# Side-chain swaps in a minibinder against shikimate kinase

A phenylalanine sits in a loop of the target, between a second phenylalanine and an isoleucine, with helices nearby that carry both charged and hydrophobic side chains. This site belongs to shikimate kinase from a Saprospiraceae bacterium, and our starting design is a 63-residue minibinder.

Target sequence: MAKLGLNRHIFIVGPAASGKTVLGQHLCEKFGFNWIDLDSRLENLVGMNIPEYWQSEGEQAFRIQEREVLLDCMHQTPSLITVGGGCPCFFINMSLMIQYACIHLHSEAPLLFKRLQLQGNRPLYQSMNFLDFETLYNSRQKFYNRAQYRLNNVSDLDYLFQQGKEIITQILNR

Starting binder: MSRIDRLRALLREFGAKLGEKGFQRYMEMPDEDDAEDLSEEDREIFRAILRLVRQIPEDDDDD

All structures and outcomes here come from computational prediction, and none has been confirmed by experiment.

At the start, the binder's first helix lies along target residues Glu68, Leu71 and His75. Its second helix meets the target loop around Phe91, and its fourth reaches target Leu96, Gln99 and Tyr100. Each mutant is compared with the parent sequence, meaning the best design so far. Swaps are always in the binder, and the contact partners named are the target's.

## I49W

Binder Ile49, in the fourth helix, only grazes target Ile92. With tryptophan here, the design is a far poorer predicted binder, and the swap is dropped. No reliable complex emerges, so we can only infer that the large ring does not fit the available space.

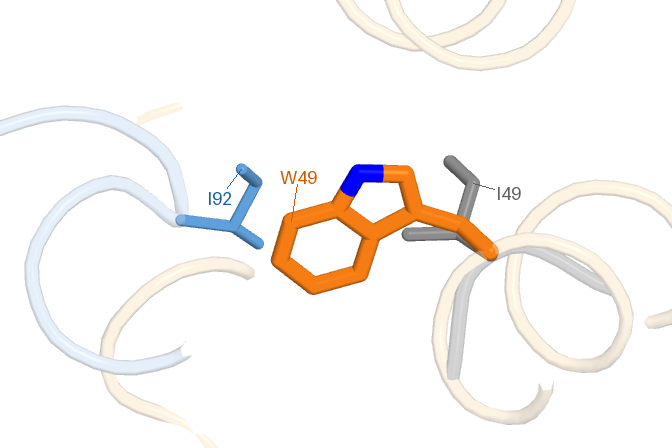
I49W near target Ile92, with the mutant laid onto the parent's pose; in close-ups the old side chain is gray, the new one orange and target residues blue. These views use one predicted model apiece and draw its polar contacts as dashes; some don't hold up in repeat predictions, and the text doesn't count them.

## L11A

Binder Leu11, in the first helix, rests against target Arg67 and Ile92. Cutting it back to alanine is predicted to be very damaging, and leucine stays. The mutant has no trustworthy pose. A lone methyl group probably leaves a gap where leucine covers hydrophobic surface.

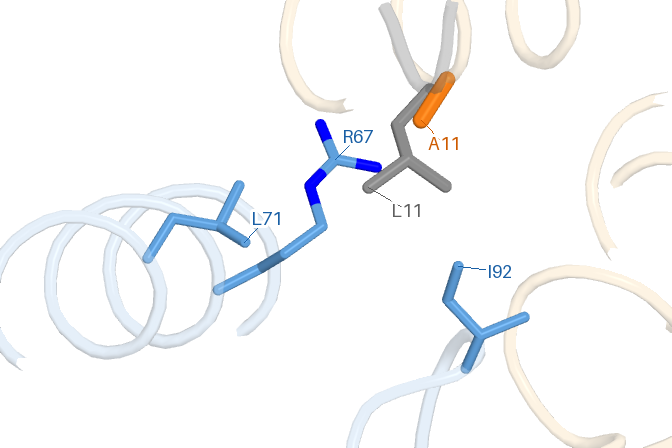
L11A with target Arg67, Leu71 and Ile92.

## F46W

Binder Phe46, in the fourth helix, makes no consistent contact with the target. The tryptophan mutant scores above the parent sequence and replaces it. Trp46 now leans on target Ile92, although binder Glu20 loses touch with Gln60. The larger ring likely spans a distance that phenylalanine cannot.

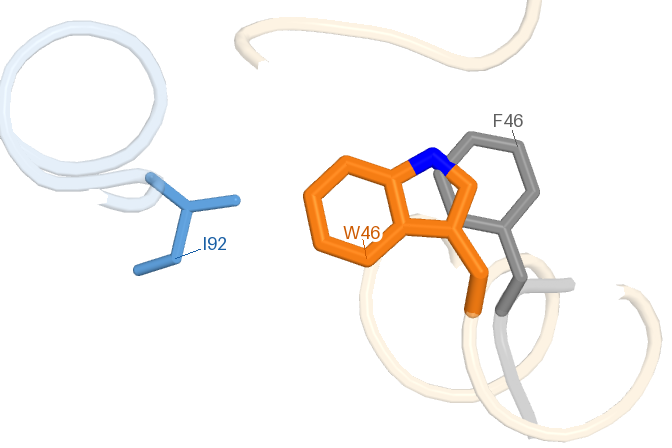
F46W with target Ile92.

## R8Q and I49L

Binder Arg8, in the first helix, forms salt bridges with target Glu68 and Asp72, lies against Glu68 and Leu71, and hydrogen-bonds to the Glu68 backbone. Binder Ile49 still just brushes Ile92. Together, the swaps score far below the parent sequence, and neither is kept. No dependable pose is found. Lost charge pairing or altered branching at position 49 could be responsible, and this mutant cannot separate them.

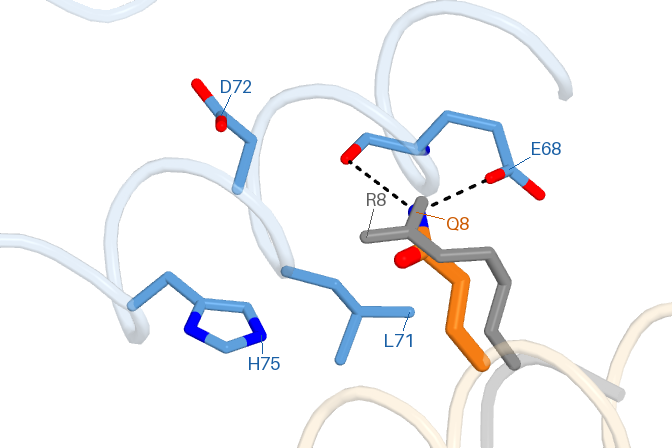
R8Q with target Glu68, Leu71, Asp72 and His75.

## R12H and P57T

Binder Arg12, in the first helix, has a salt bridge to target Glu68, while Pro57, in the loop after the fourth helix, touches Gln99. The double mutant is a better predicted binder and becomes the parent sequence.

His12 hydrogen-bonds to Glu68 and rests against it, while Thr57 reaches both Gln99 and Tyr100. Binder Ile56 also gains Gln99, and Arg8 gives up its packing and backbone hydrogen bond with Glu68. Broader coverage near Tyr100 may help, but neither swap can take the credit alone.

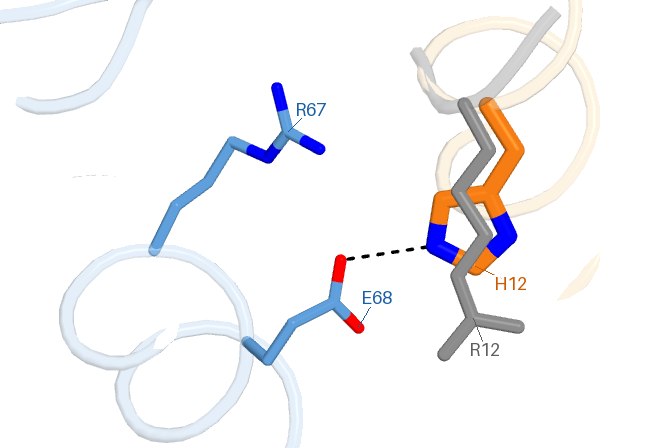
R12H with target Arg67 and Glu68.

## P30H

Binder Pro30, in the loop after the second helix, has no lasting partner on the target. Histidine here is predicted to be highly advantageous and is carried forward.

His30 lies against target Phe90 and Phe143 and hydrogen-bonds to the backbone of Phe91. Binder Met27 also gains Glu59, while His12 loses its packing against Glu68. Histidine probably suits this spot because its ring offers both a flat face for aromatic neighbors and a polar edge for the backbone.

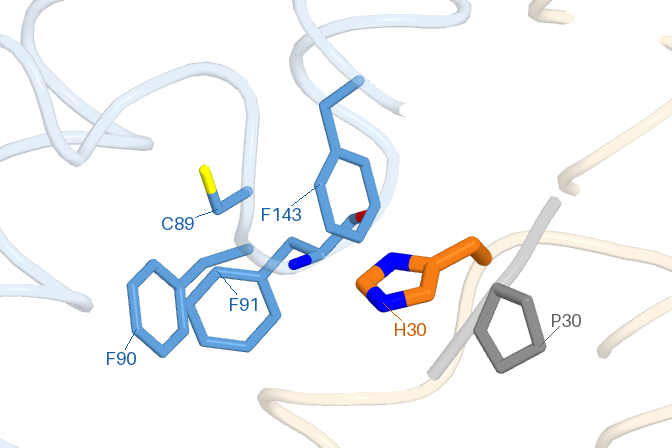
P30H with target Cys89, Phe90, Phe91 and Phe143.

## M29K

Binder Met29, in the same loop, lightly touches target Phe91 and Ile92. A lysine is predicted to be severely harmful and is discarded. Lys29 holds no regular contact, and the second helix loses links: binder Phe23 to Gln60, Tyr26 to Arg67 and Met27 to Glu59. Methionine may brace this region in a way that a charged side chain cannot.

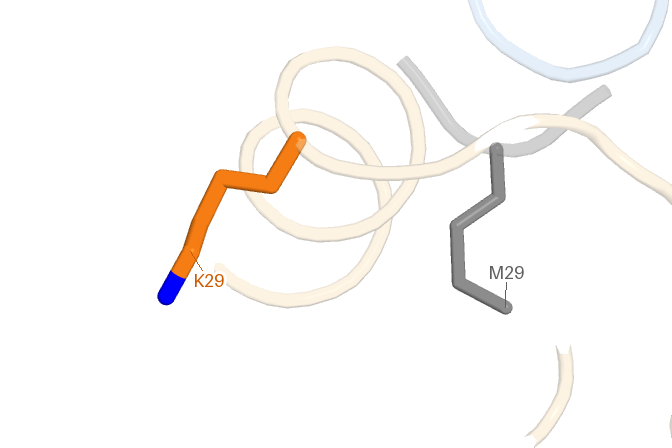
M29K, with the parent binder laid onto the mutant's pose and no target residue close enough to draw.

## R8Q and R54E

Binder Arg8 pairs with target Glu68 and Asp72 and touches Leu71, while Arg54, in the fourth helix, skims Gln99. This pair of swaps is predicted to be harmless but brings no gain, so the parent sequence stands.

Gln8 hydrogen-bonds to Glu68 and retains Leu71, and Glu54 remains marginal. The salt bridges at position 8 thus appear dispensable here. That casts suspicion on I49L in the earlier pair, although both the parent sequence and the accompanying swap differ.

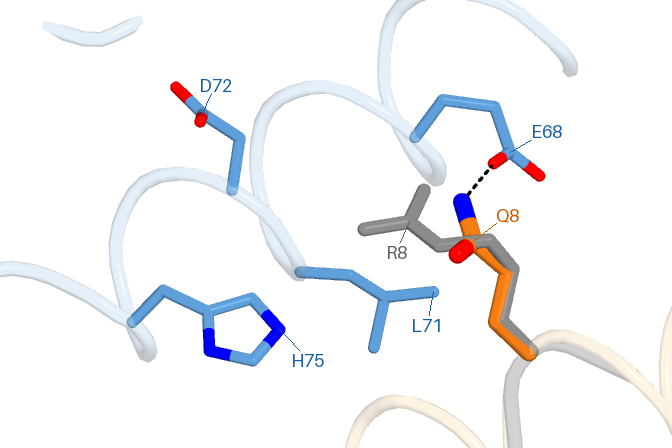
R8Q with target Glu68, Leu71, Asp72 and His75.

## R8Y

Now binder Arg8, with the same salt bridges and Leu71 contact, is exchanged for tyrosine alone. The result is a poorer predicted binder, so arginine remains. Tyr8 hydrogen-bonds to target Glu68 and sits against Glu68 and Leu71. Because the glutamine mutant also lacks the salt bridges, the stiff, bulky ring may matter more than the missing charge.

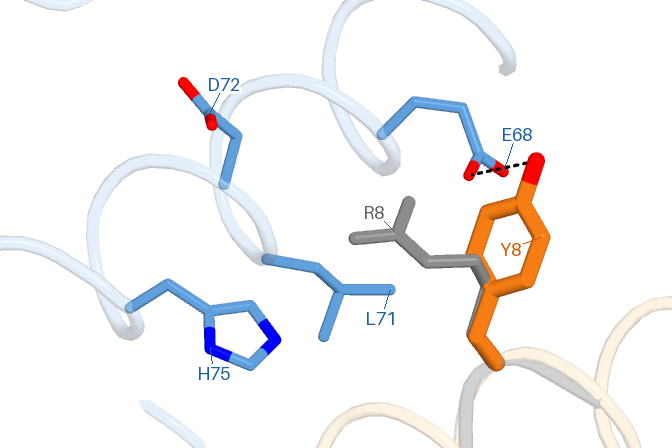
R8Y with target Glu68, Leu71, Asp72 and His75.

## H12R and H30P

These swaps restore two starting residues. Binder His12 hydrogen-bonds to target Glu68, and His30 engages Phe90, Phe143 and the Phe91 backbone. The mutant scores below the parent sequence, and both histidines are retained.

Arg12 recovers its salt bridge, but Pro30 keeps none of the histidine's contacts. New bonds from binder Asp31 to target Ser95 and Arg146 apparently do not compensate. Given the effect of P30H alone, position 30 is the likelier cause.

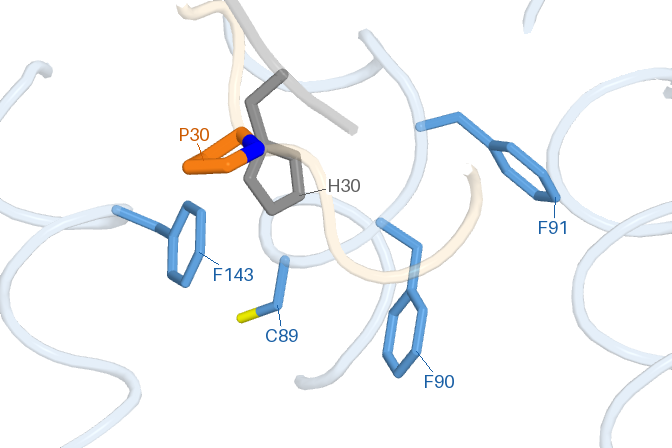
H30P with target Cys89, Phe90, Phe91 and Phe143.

## L50I

Binder Leu50, in the fourth helix, is at the edge of contact with target Ile92. Isoleucine scores level with it and is not adopted. Ile50 is equally peripheral, and a new hydrogen bond from the backbone of binder His30 to Ser95 brings no evident benefit.

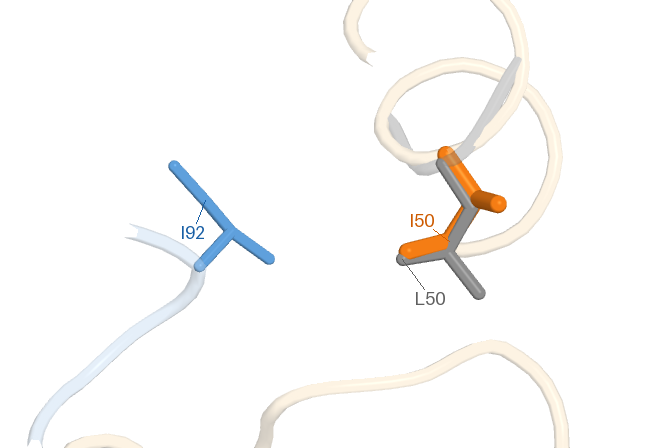
L50I with target Ile92.

## S2T

Near the binder's N-terminus, loop residue Ser2 just reaches target His75. Threonine is predicted to be tolerated, with no advantage, so serine stays. Thr2 sits more firmly against His75, but such a small addition at the rim probably counts for little.

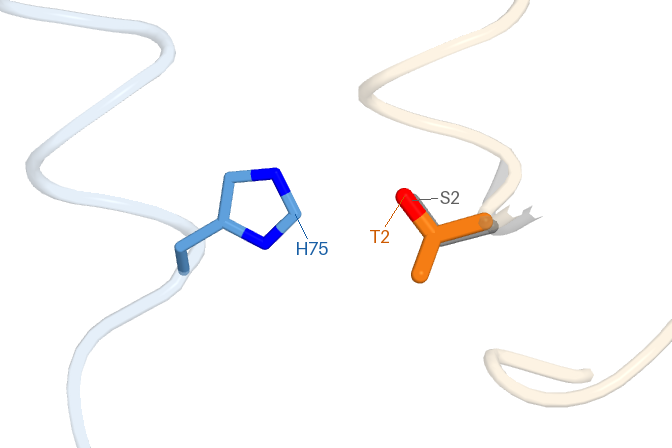
S2T with target His75.

## F23Y

Binder Phe23, in the second helix, nestles against target Gln60, Ile64 and Phe91. The tyrosine mutant scores about the same, leaving the parent sequence in place. Tyr23 keeps those partners, suggesting that the shared ring does the work, though binder Tyr26 loses its hydrogen bond to Arg67.

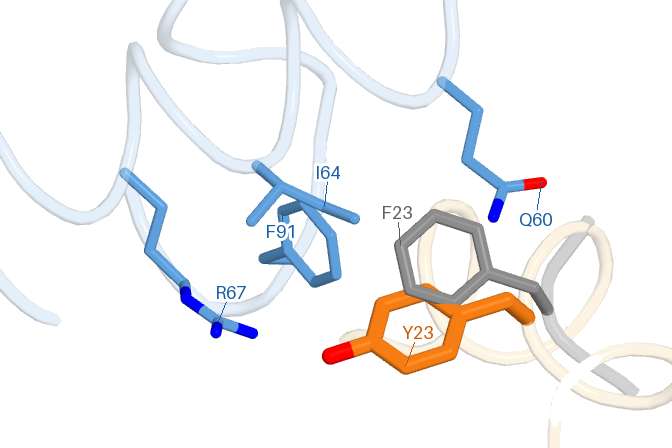
F23Y with target Gln60, Ile64, Arg67 and Phe91.

## I4V

Binder Ile4, early in the first helix, covers target Leu71, Met74 and His75. Shortening it to valine is predicted to be harmless, though no improvement, and is not kept. Val4 loses Met74, while binder Leu7 picks up Leu71, perhaps offsetting the loss.

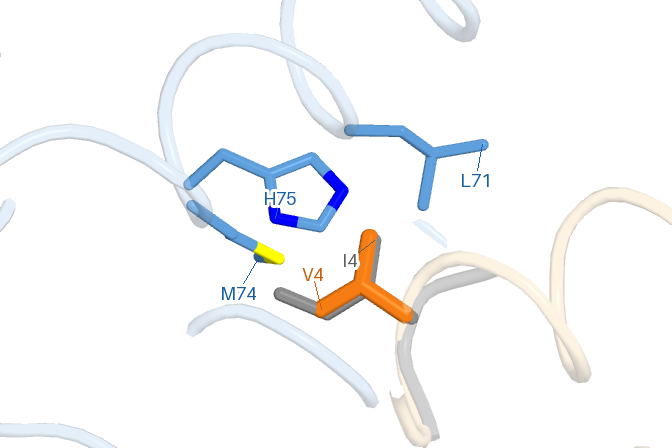
I4V with target Leu71, Met74 and His75.

## Q24H

In the parent sequence, Gln24 of the second helix has only a glancing contact with target Gln60. Histidine leaves the prediction essentially unchanged and is set aside. His24 is just as loosely engaged, so this position seems to contribute little.

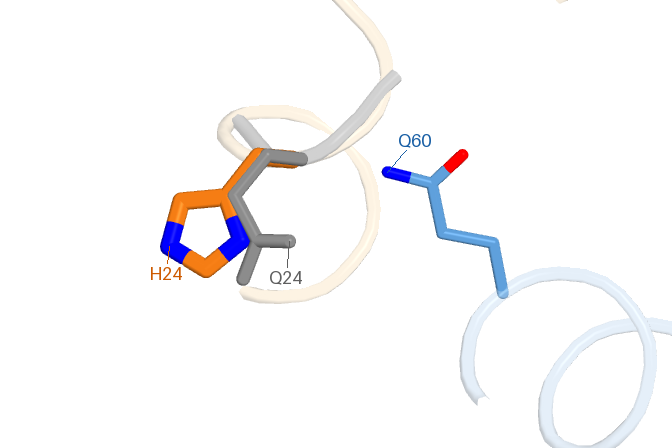
Q24H with target Gln60.

## Y26L

Binder Tyr26, in the second helix, hydrogen-bonds to target Arg67 and leans on Phe91. Leucine is predicted to be tolerated, without displacing the parent sequence. Leu26 keeps Phe91 but cannot make the hydrogen bond. Binder Phe23 also loses Gln60 and Phe91, and His12 its bond to Glu68. The contacts do not explain why these losses cost so little.

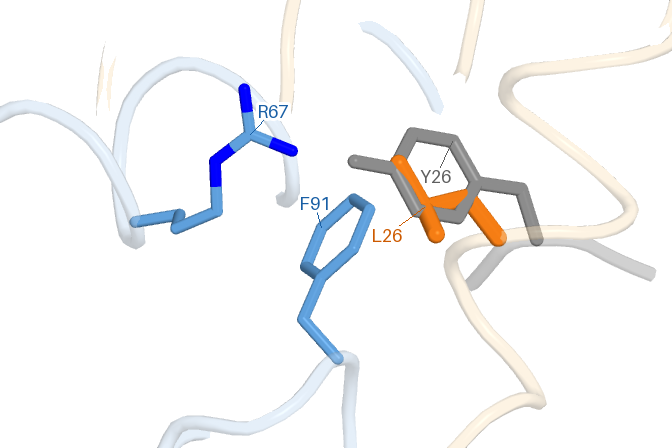
Y26L with target Arg67 and Phe91.

## Y26F

Phenylalanine removes only the hydroxyl from binder Tyr26, the partner of target Arg67 and Phe91. This mutant scores on a par with the parent sequence, which is retained. Phe26 still meets Phe91, while binder Met27 loses Glu59. Both swaps at position 26 suggest that the hydrogen bond is optional.

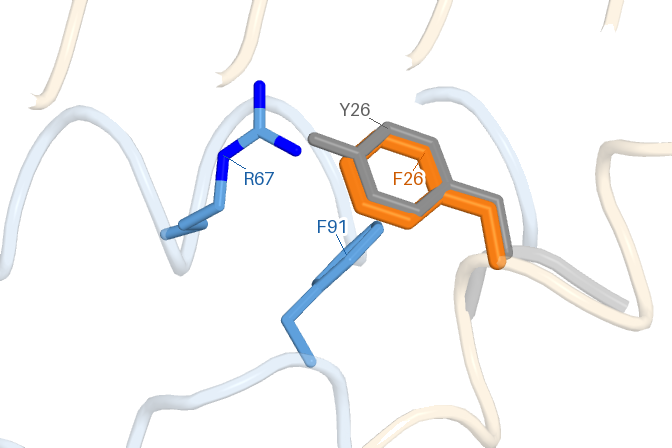
Y26F with target Arg67 and Phe91.

## M29E

Binder Met29, with its faint contacts to target Phe91 and Ile92, now becomes glutamate. The mutant is a much poorer predicted binder and is rejected. Glu29 finds no stable partner, binder Phe23 loses Gln60 and Ile64, and Tyr26 loses Arg67. Since both charges fare badly, the likely need is for a nonpolar side chain that helps position the second helix.

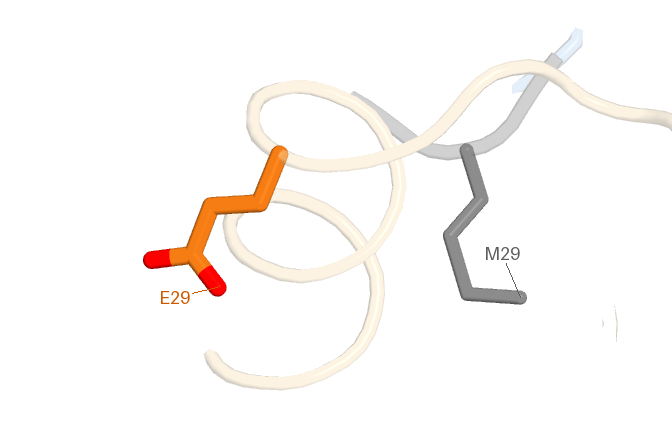
M29E, with the parent binder laid onto the mutant's pose and no target residue near enough to show.

## I4P

Binder Ile4, against target Leu71, Met74 and His75, is replaced by proline. The swap is predicted to be neutral and is not carried forward. Pro4 keeps Met74 and His75, and binder Leu7 again takes up Leu71. Proline often disrupts helices, but is probably accommodated here because it falls near the helix's beginning.

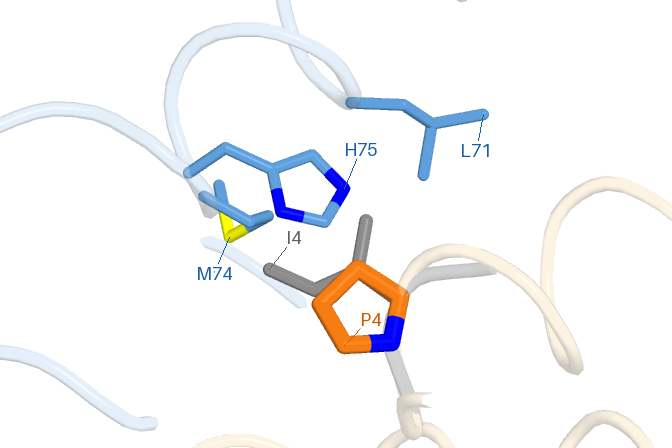
I4P with target Leu71, Met74 and His75.

## What this target wants from a binder

The best design carries F46W, R12H, P57T and P30H. It is a far better predicted binder than the start, with a confidently modelled interface.

Final binder: MSRIDRLRALLHEFGAKLGEKGFQRYMEMHDEDDAEDLSEEDREIWRAILRLVRQITEDDDDD

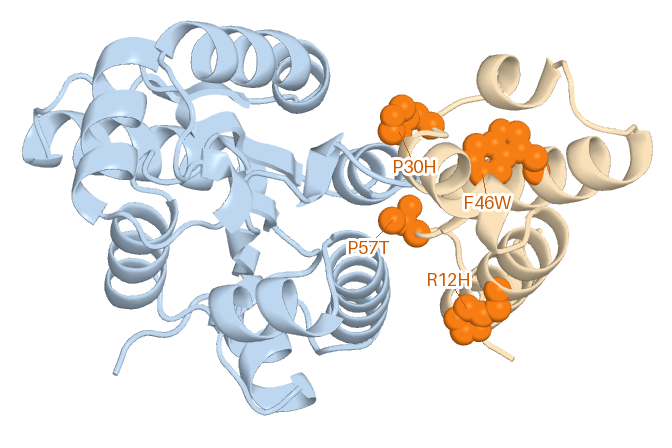
The whole final complex, with the target pale blue, the binder pale orange and side chains that differ from the start as orange spheres.

The predictions favor close coverage of the target's Phe90, Phe91 and Ile92 loop. Binder Phe23, Tyr26 and Met27 surround Phe91, with either aromatic tested acceptable at 23 and a sizeable hydrophobic side chain sufficient at 26. Histidine at 30 adds ring packing and a backbone hydrogen bond, while leucine at 11 and tryptophan at 46 cover Ile92.

Along the target's Glu68 and Asp72, the predictions favor flexible or compact polar partners, such as binder Arg8 and His12, without demanding salt bridges. Binder Val53, Ile56 and Thr57 extend the interface over target Leu96, Gln99 and Tyr100. Binder positions 2, 4, 24 and 50 accept the swaps tried.

The predictions argue against alanine at 11, tyrosine at 8, either charge at 29, a return to proline at 30 and tryptophan at 49, where even leucine is suspect. Met29 and Ile49 hardly meet the target, so sparse contact alone does not mean a position is free to change.